Mutations in an antibody Fv designed against an HTH deoR-type protein

The target was an HTH deoR-type domain-containing protein from Enterobacterales.

Target sequence: MGLQAEKLAERLCQCVILLCQDHTLTTAVLCARFGISERTAQRDLSRLARITEQNRPGHYRLSPLLRQTFR

Starting Fv, numbered sequentially along each chain: VH: EVQLVESGGGLVQPGGSLRLSCAASGYTLDDYSQHWVRQAPGKGLEWVGMINVKYDGKRFNPNFKDRFTISADTSKNTAYLQMNSLRAEDTAVYYCATYDNEILAFDYWGQGTLVTVSS VL: DIQMTQSPSSLSASVGDRVTITCKSSQSLYSSVNGKNLLAWYQQKPGKAPKLLIYWASTLQSGVPSRFSGSGSGTDFTLTISSLQPEDFATYYCQQSYNGLWTFGQGTKVEIK

The two are predicted to dock like this:
Amino acid sequence: MGLQAEKLAERLCQCVILLCQDHTLTTAVLCARFGISERTAQRDLSRLARITEQNRPGHYRLSPLLRQTFR
Amino acid sequence: EVQLVESGGGLVQPGGSLRLSCAASGYTLDDYSQHWVRQAPGKGLEWVGMINVKYDGKRFNPNFKDRFTISADTSKNTAYLQMNSLRAEDTAVYYCATYDNEILAFDYWGQGTLVTVSS
Amino acid sequence: DIQMTQSPSSLSASVGDRVTITCKSSQSLYSSVNGKNLLAWYQQKPGKAPKLLIYWASTLQSGVPSRFSGSGSGTDFTLTISSLQPEDFATYYCQQSYNGLWTFGQGTKVEIK
Repeated sequence: MGLQAEKLAERLCQCVILLCQDHTLTTAVLCARFGISERTAQRDLSRLARITEQNRPGHYRLSPLLRQTFR
Repeated sequence: EVQLVESGGGLVQPGGSLRLSCAASGYTLDDYSQHWVRQAPGKGLEWVGMINVKYDGKRFNPNFKDRFTISADTSKNTAYLQMNSLRAEDTAVYYCATYDNEILAFDYWGQGTLVTVSS
Repeated sequence: DIQMTQSPSSLSASVGDRVTITCKSSQSLYSSVNGKNLLAWYQQKPGKAPKLLIYWASTLQSGVPSRFSGSGSGTDFTLTISSLQPEDFATYYCQQSYNGLWTFGQGTKVEIK
């Protein structure tokens, strides 16, 4: 696994932790926290689509099924 | 003890280039975001840019229009600010600072290095 | 882009005075992710690097004297020095950490009469 893949994994793990803590994620949050571009932040959030929902455009939270399971 | 030491400042002609160094000790660059903040003589503080080695992040103040880049050498625990196409208005003291991701503020600062851009 | 405006630009005060400095942001600095207002205050003495005083709008950094306090939320913030001391002659800056651009206010110079 390349160095870039390791850094992507670190960001995604942190995003999952925040989602499990009942936070809503946006590209602005990821840019400020990780220092990444808006384009990279959007790609990161898109990779989390299987476990998230958008409760309004650009606002990602943990999917309702997973929230029930981990609550 | 956390310490940051800037170096590489000096006199340079307009249009020239200069690379500043920020040597860190007392922590590993992976633990904090590394930021550059500048202060023109008699003026306020201006954020320049940052690198986050852990997350592979780089961001810059858009006022510099891609003239500056930031890199890091983790084997030397040192961050760098490469400044190109320098202008007289880039004359400033350049500080490096650590950004603590838990308190969300700049908690450690170097003493700064002076860059003078003049003919 | 978030604009940060401090007032006053400068002030003169005597030792023992209560000093108040304000900082306004062009948009709210409250982060629901952090549960905090992402506003910090720094002190800078002539020829020295800035020093962190307050983070999260109101939390005092370790080692900072208790005469310093911060208050406010959203867009309006205040730094207060309850009893000004001779070593408090400095310039004070507010700074936002909200949107990944880390903007500073223009500064407030505090002079001792």

All structures and binding effects described here were computed, and none was measured experimentally.

1. VH Y55F/VL N99D was predicted to be harmful. VH Y55, in CDR-H2, had lain against target E10, R11 and F34 and hydrogen-bonded through its backbone to R11, while VL N99, in CDR-L3, had only grazed target A32. The mutant could not be placed reliably, so the lost hydroxyl and the added charge both remained possible causes. The starting Fv remained the working design.

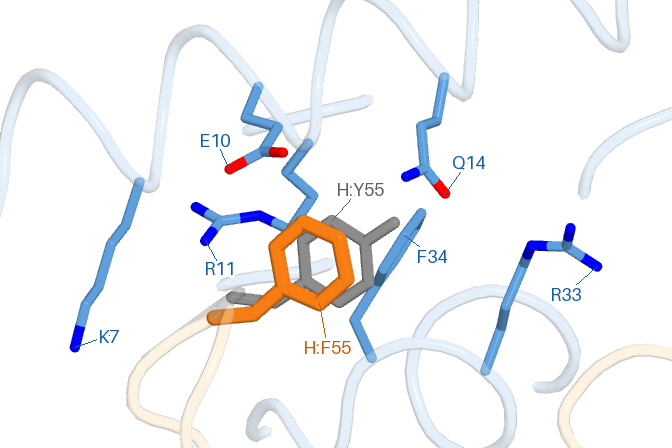
VH Y55F near target E10, R11 and F34, with the old side chain gray, the new one orange and target residues blue. The close-ups each come from a single predicted structure, whose polar contacts are dashed; a bond that most other predictions lack is treated as absent in the text.

2. VH K58L/D107A increased predicted affinity and became the working design. In CDR-H2, VH L58 kept the lysine's hydrogen bond to target G35, which joins the two backbones. VH position 107, in CDR-H3, made no lasting contact before or after. VL V33 gained contact with target H23, but the mutated sites themselves offered no explanation.

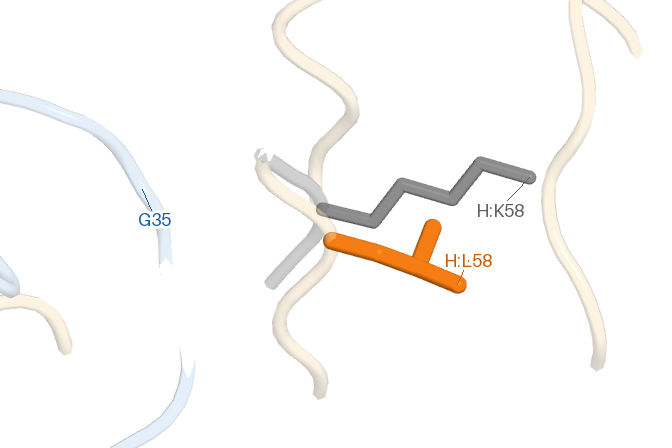
VH K58L beside target G35.

3. VH Y55E/G57N was expected to be a much weaker binder and was discarded. VH Y55 had covered target E10, R11, Q14 and F34, and VH G57 had lightly touched target F34, G35 and I36. No dependable binding mode emerged. Glutamate removed an aromatic surface and may have repelled target E10, while asparagine may have crowded the loop.

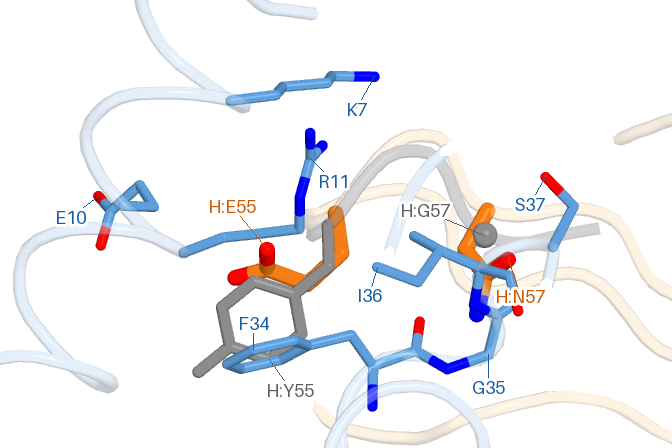
VH Y55E/G57N laid onto the earlier design's pose, near target E10, R11, F34 and G35.

4. VH S33A/A107S was predicted to be harmless but offered no gain, so it was not kept. Neither the CDR-H1 site nor the CDR-H3 site engaged the target steadily in either form, consistent with little effect from exchanging small side chains there.

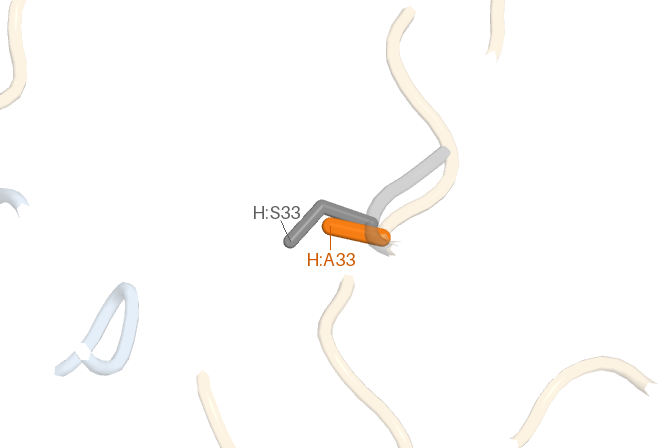
VH S33A, with no target residue close enough to be drawn.

5. Predicted affinity decreased sharply with VH G57P/VL N99S, which was dropped. VH G57 had skirted target F34 to I36, and VL N99 had brushed target A28, C31 and A32. The mutant's position was uncertain. Proline adds bulk and restricts the backbone, either of which could have disturbed CDR-H2, although the serine may also have contributed.

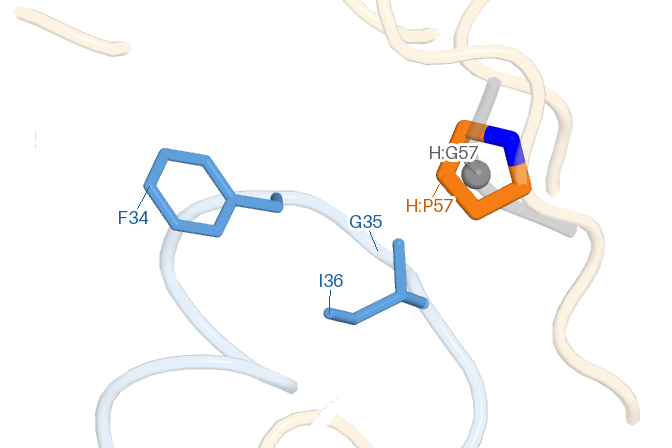
VH G57P laid onto the earlier design's pose, near target F34, G35 and I36.

6. VH Y55F/R59L was predicted to be very harmful and was set aside. Besides removing the tyrosine hydroxyl, it replaced a CDR-H2 arginine that had contacted target C31, G35 and I36, hydrogen-bonded to the I36 backbone and formed a salt bridge with target E38. Leucine has no polar side-chain group to take over, which may explain why no reliable complex was obtained.

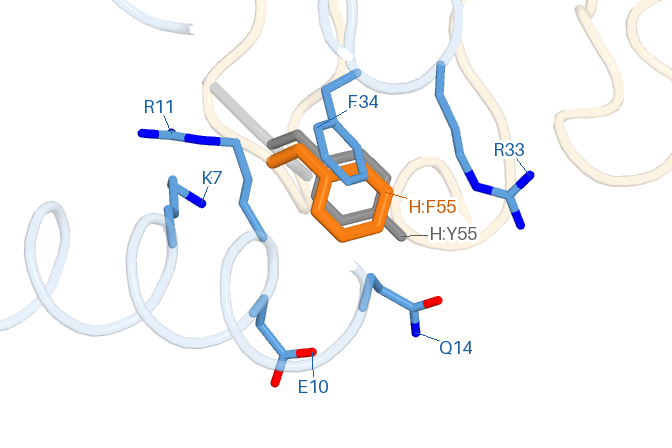
VH Y55F near target E10, R11, Q14 and F34.

7. VH L58Y/VL N99D was expected to bind much more weakly and was not retained. VH L58 had bonded to the backbone of target G35, and VL N99 had lain at the edge of target A28, C31 and A32. The mutant's placement was unresolved, and the old contacts did not explain the loss. Every mutant altering VL N99 had fared poorly, though always alongside a CDR-H2 mutation.

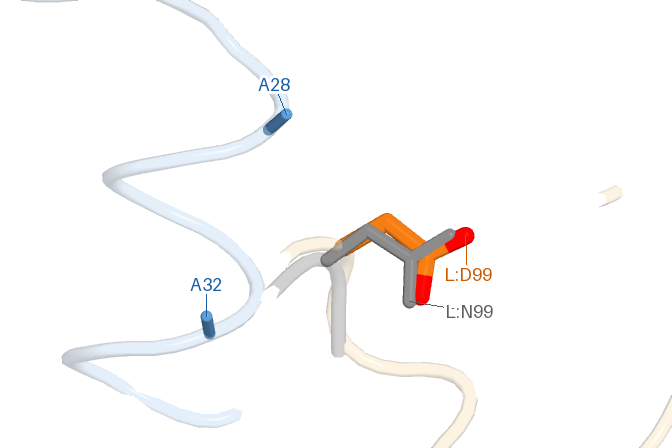
VL N99D near target A28 and A32.

8. VH V53E/Y55L decreased predicted affinity, leaving the working design unchanged. VH V53, in CDR-H2, had hydrogen-bonded through its backbone to target K7. A glutamate might have paired with that lysine, but no trustworthy complex was found. Leucine, like phenylalanine and glutamate before it, may have been a poor substitute for tyrosine's combined ring and hydroxyl against target E10, R11 and F34.

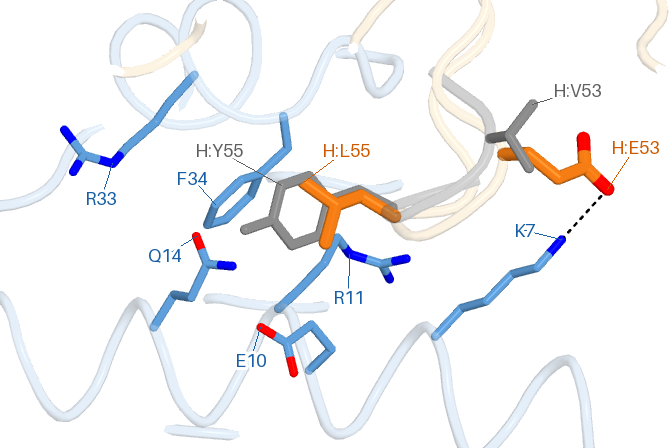
VH V53E/Y55L near target K7, E10, R11 and F34.

9. VH K54G/VL V33T was predicted to be strongly harmful and was rejected. VH K54, in CDR-H2, had only brushed target K7 and E10, whereas VL V33, in CDR-L1, had rested against target H23 and V29. The mutant had no well-defined placement. Threonine may have put a hydroxyl where a nonpolar surface was favored, or glycine may have loosened CDR-H2.

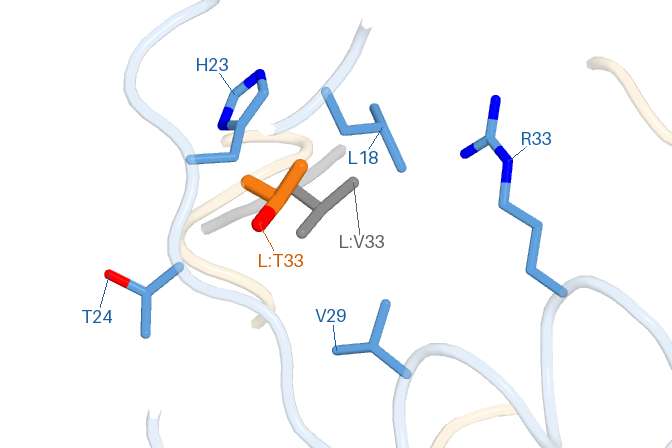
VL V33T laid onto the earlier design's pose, near target L18, H23 and V29.

10. VL N34E/W102L was expected to be a stronger binder and became the working design. In CDR-L1, VL N34 had made no steady contact, but E34 formed a salt bridge with target R33. In CDR-L3, leucine gave up the tryptophan's contact with target A32. VL V33 gained a backbone hydrogen bond to target H23, while VH Y55 lost contact with target Q14 and VH R59 with target C31. The new charge pair plausibly outweighed these losses, although neither mutation was tested alone.

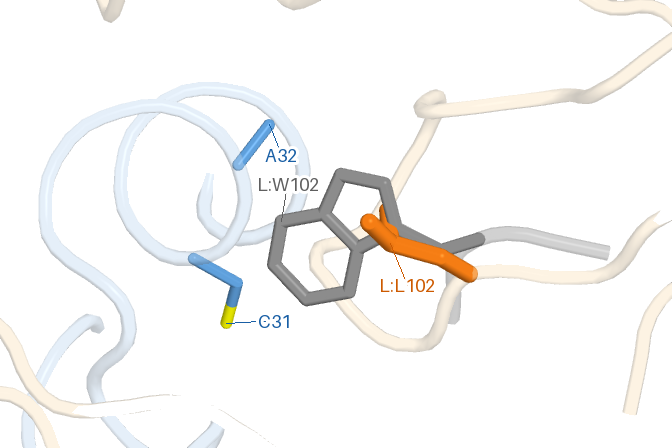
VL W102L near target C31 and A32.

11. VH L104Y/VL S31N was predicted to be helpful and was carried forward. In CDR-H3, tyrosine met target A32 as leucine had, and in CDR-L1, asparagine grazed target V29 as serine had. VH N101 gained a hydrogen bond to the backbone of target R33, while the salt bridge from VH R59 to target E38 and the hydrogen bond from VL V33 to target H23 disappeared. The broader ring may have covered A32 better, but these mixed changes identified no single cause.

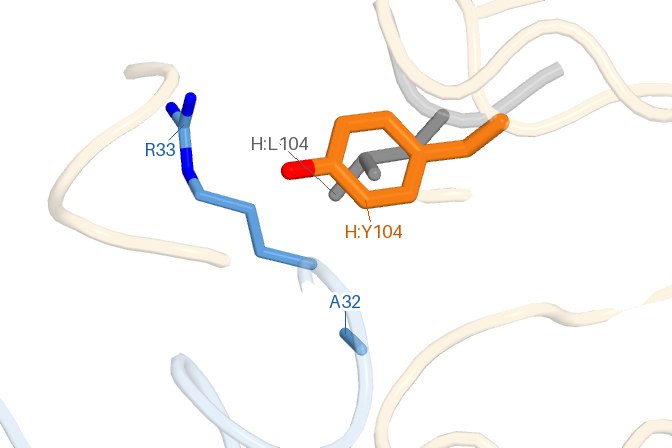
VH L104Y near target A32 and R33.

12. VH V53T/G57A caused a large decrease in predicted affinity and was abandoned. VH T53 preserved the backbone hydrogen bond to target K7. VH A57 pressed against target G35 and I36, which glycine had only skimmed, and neighboring VH L58 lost its backbone bond to G35. Together with the asparagine and proline results, this suggested that even a methyl group was too much at VH position 57.

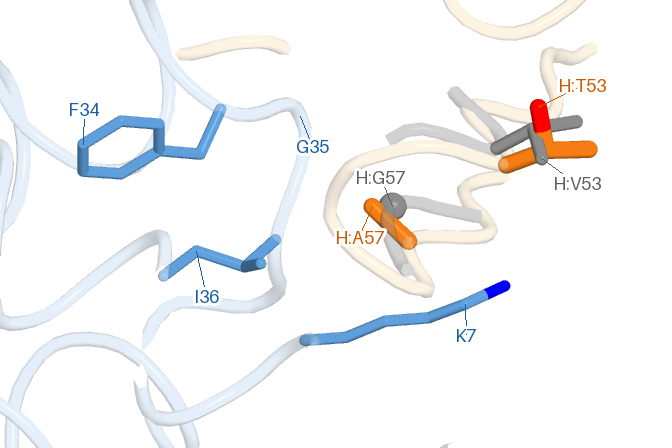
VH V53T/G57A near target K7, F34, G35 and I36.

13. VH Y104A/VL S32R was expected to be a far weaker binder and was not adopted. Alanine lost the contact that VH Y104 had made with target A32. In CDR-L1, VL S32 had lightly touched target H23 and T24, whereas arginine brought a positive charge close to target R56. Lost packing and charge repulsion could each have contributed.

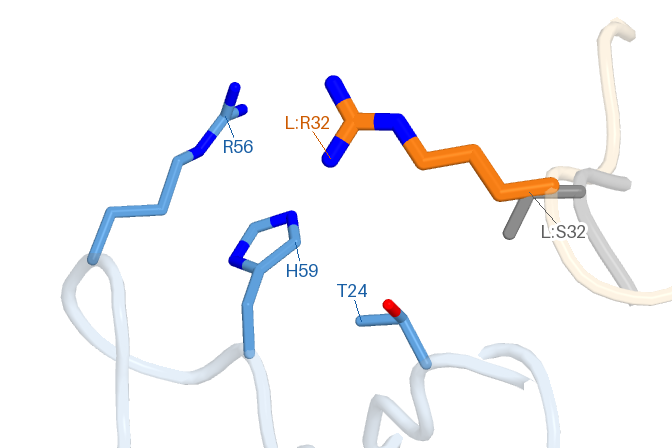
VL S32R near target T24, R56 and H59.

14. Predicted affinity increased with VH Y99E/VL S32I, which became the working design. VL I32 settled against target T24, which serine had only brushed. In CDR-H3, VH Y99 had made no steady contact and E99 just reached target A32, while VH N101 lost its hydrogen bond to target R33. Added nonpolar contact from the isoleucine was a plausible source of the gain, but was not isolated.

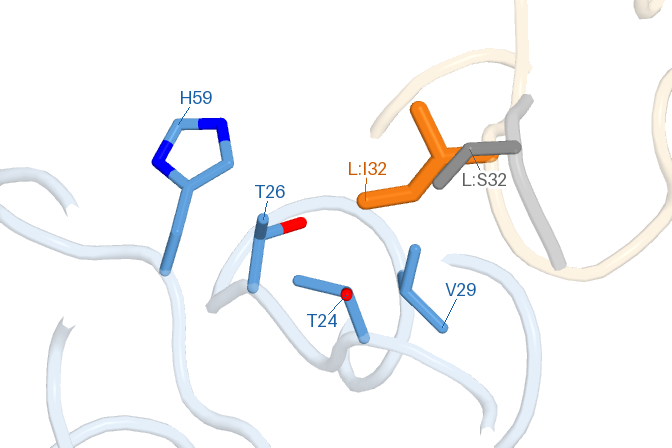
VL S32I near target T24, T26, V29 and H59.

15. VL I32R/V33I was predicted to be highly harmful and was discarded. VL I33 kept the valine's contacts with target H23 and V29 and also reached target L18. VL R32, however, gave up the packing against target T24 and again approached target R56. Since both mutants carrying this arginine fared badly, repulsion was the likelier cause, and the value of VL I33 alone remained unknown.

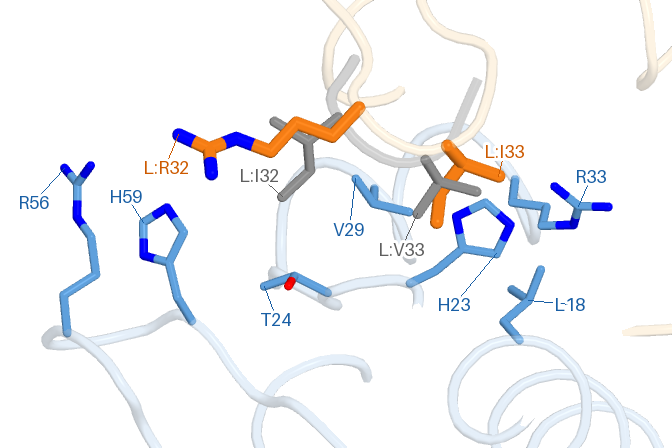
VL I32R/V33I near target L18, H23, T24, V29 and R56.

The best design was mutant 14, which carried VH K58L/Y99E/L104Y/D107A and VL S31N/S32I/N34E/W102L. It had a confidently modelled interface and was expected to be a much stronger binder than the starting Fv.

Final sequence: VH: EVQLVESGGGLVQPGGSLRLSCAASGYTLDDYSQHWVRQAPGKGLEWVGMINVKYDGLRFNPNFKDRFTISADTSKNTAYLQMNSLRAEDTAVYYCATEDNEIYAFAYWGQGTLVTVSS VL: DIQMTQSPSSLSASVGDRVTITCKSSQSLYNIVEGKNLLAWYQQKPGKAPKLLIYWASTLQSGVPSRFSGSGSGTDFTLTISSLQPEDFATYYCQQSYNGLLTFGQGTKVEIK

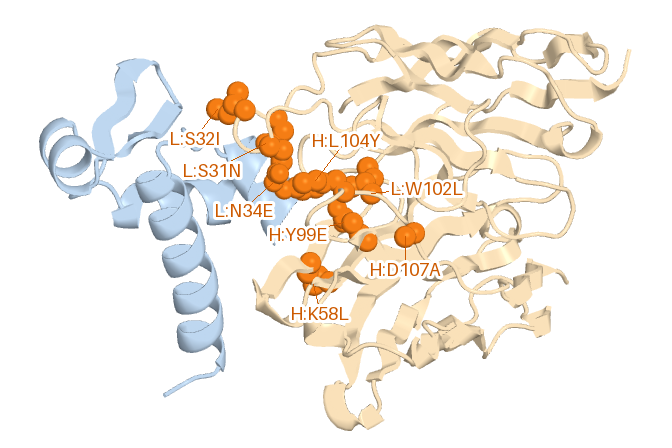
The final complex, with the target pale blue, the Fv pale orange and side chains that differ from the start shown as orange spheres.

The predictions favored a largely unchanged CDR-H2, with the caveat that mutations were always tested in pairs. This meant tyrosine at VH 55 against target E10, R11 and F34, glycine at VH 57, and arginine at VH 59 along target G35 to S37. Backbone hydrogen bonds from VH V53 to target K7 and from VH L58 to target G35 also held the loop, with VH M50 and D56 packing alongside. Elsewhere, the predictions favored nonpolar side chains at VL 32 and 33 against target H23, T24 and V29, an acidic residue at VL 34 facing target R33, and tyrosine at VH 104 over target A32, with VL Y98 covering target A28. They disfavored any tested side chain at VH 57, replacement of VH Y55 or R59, a small residue at VH 104, a polar one at VL 33, and positive charge at VL 32 near target R56.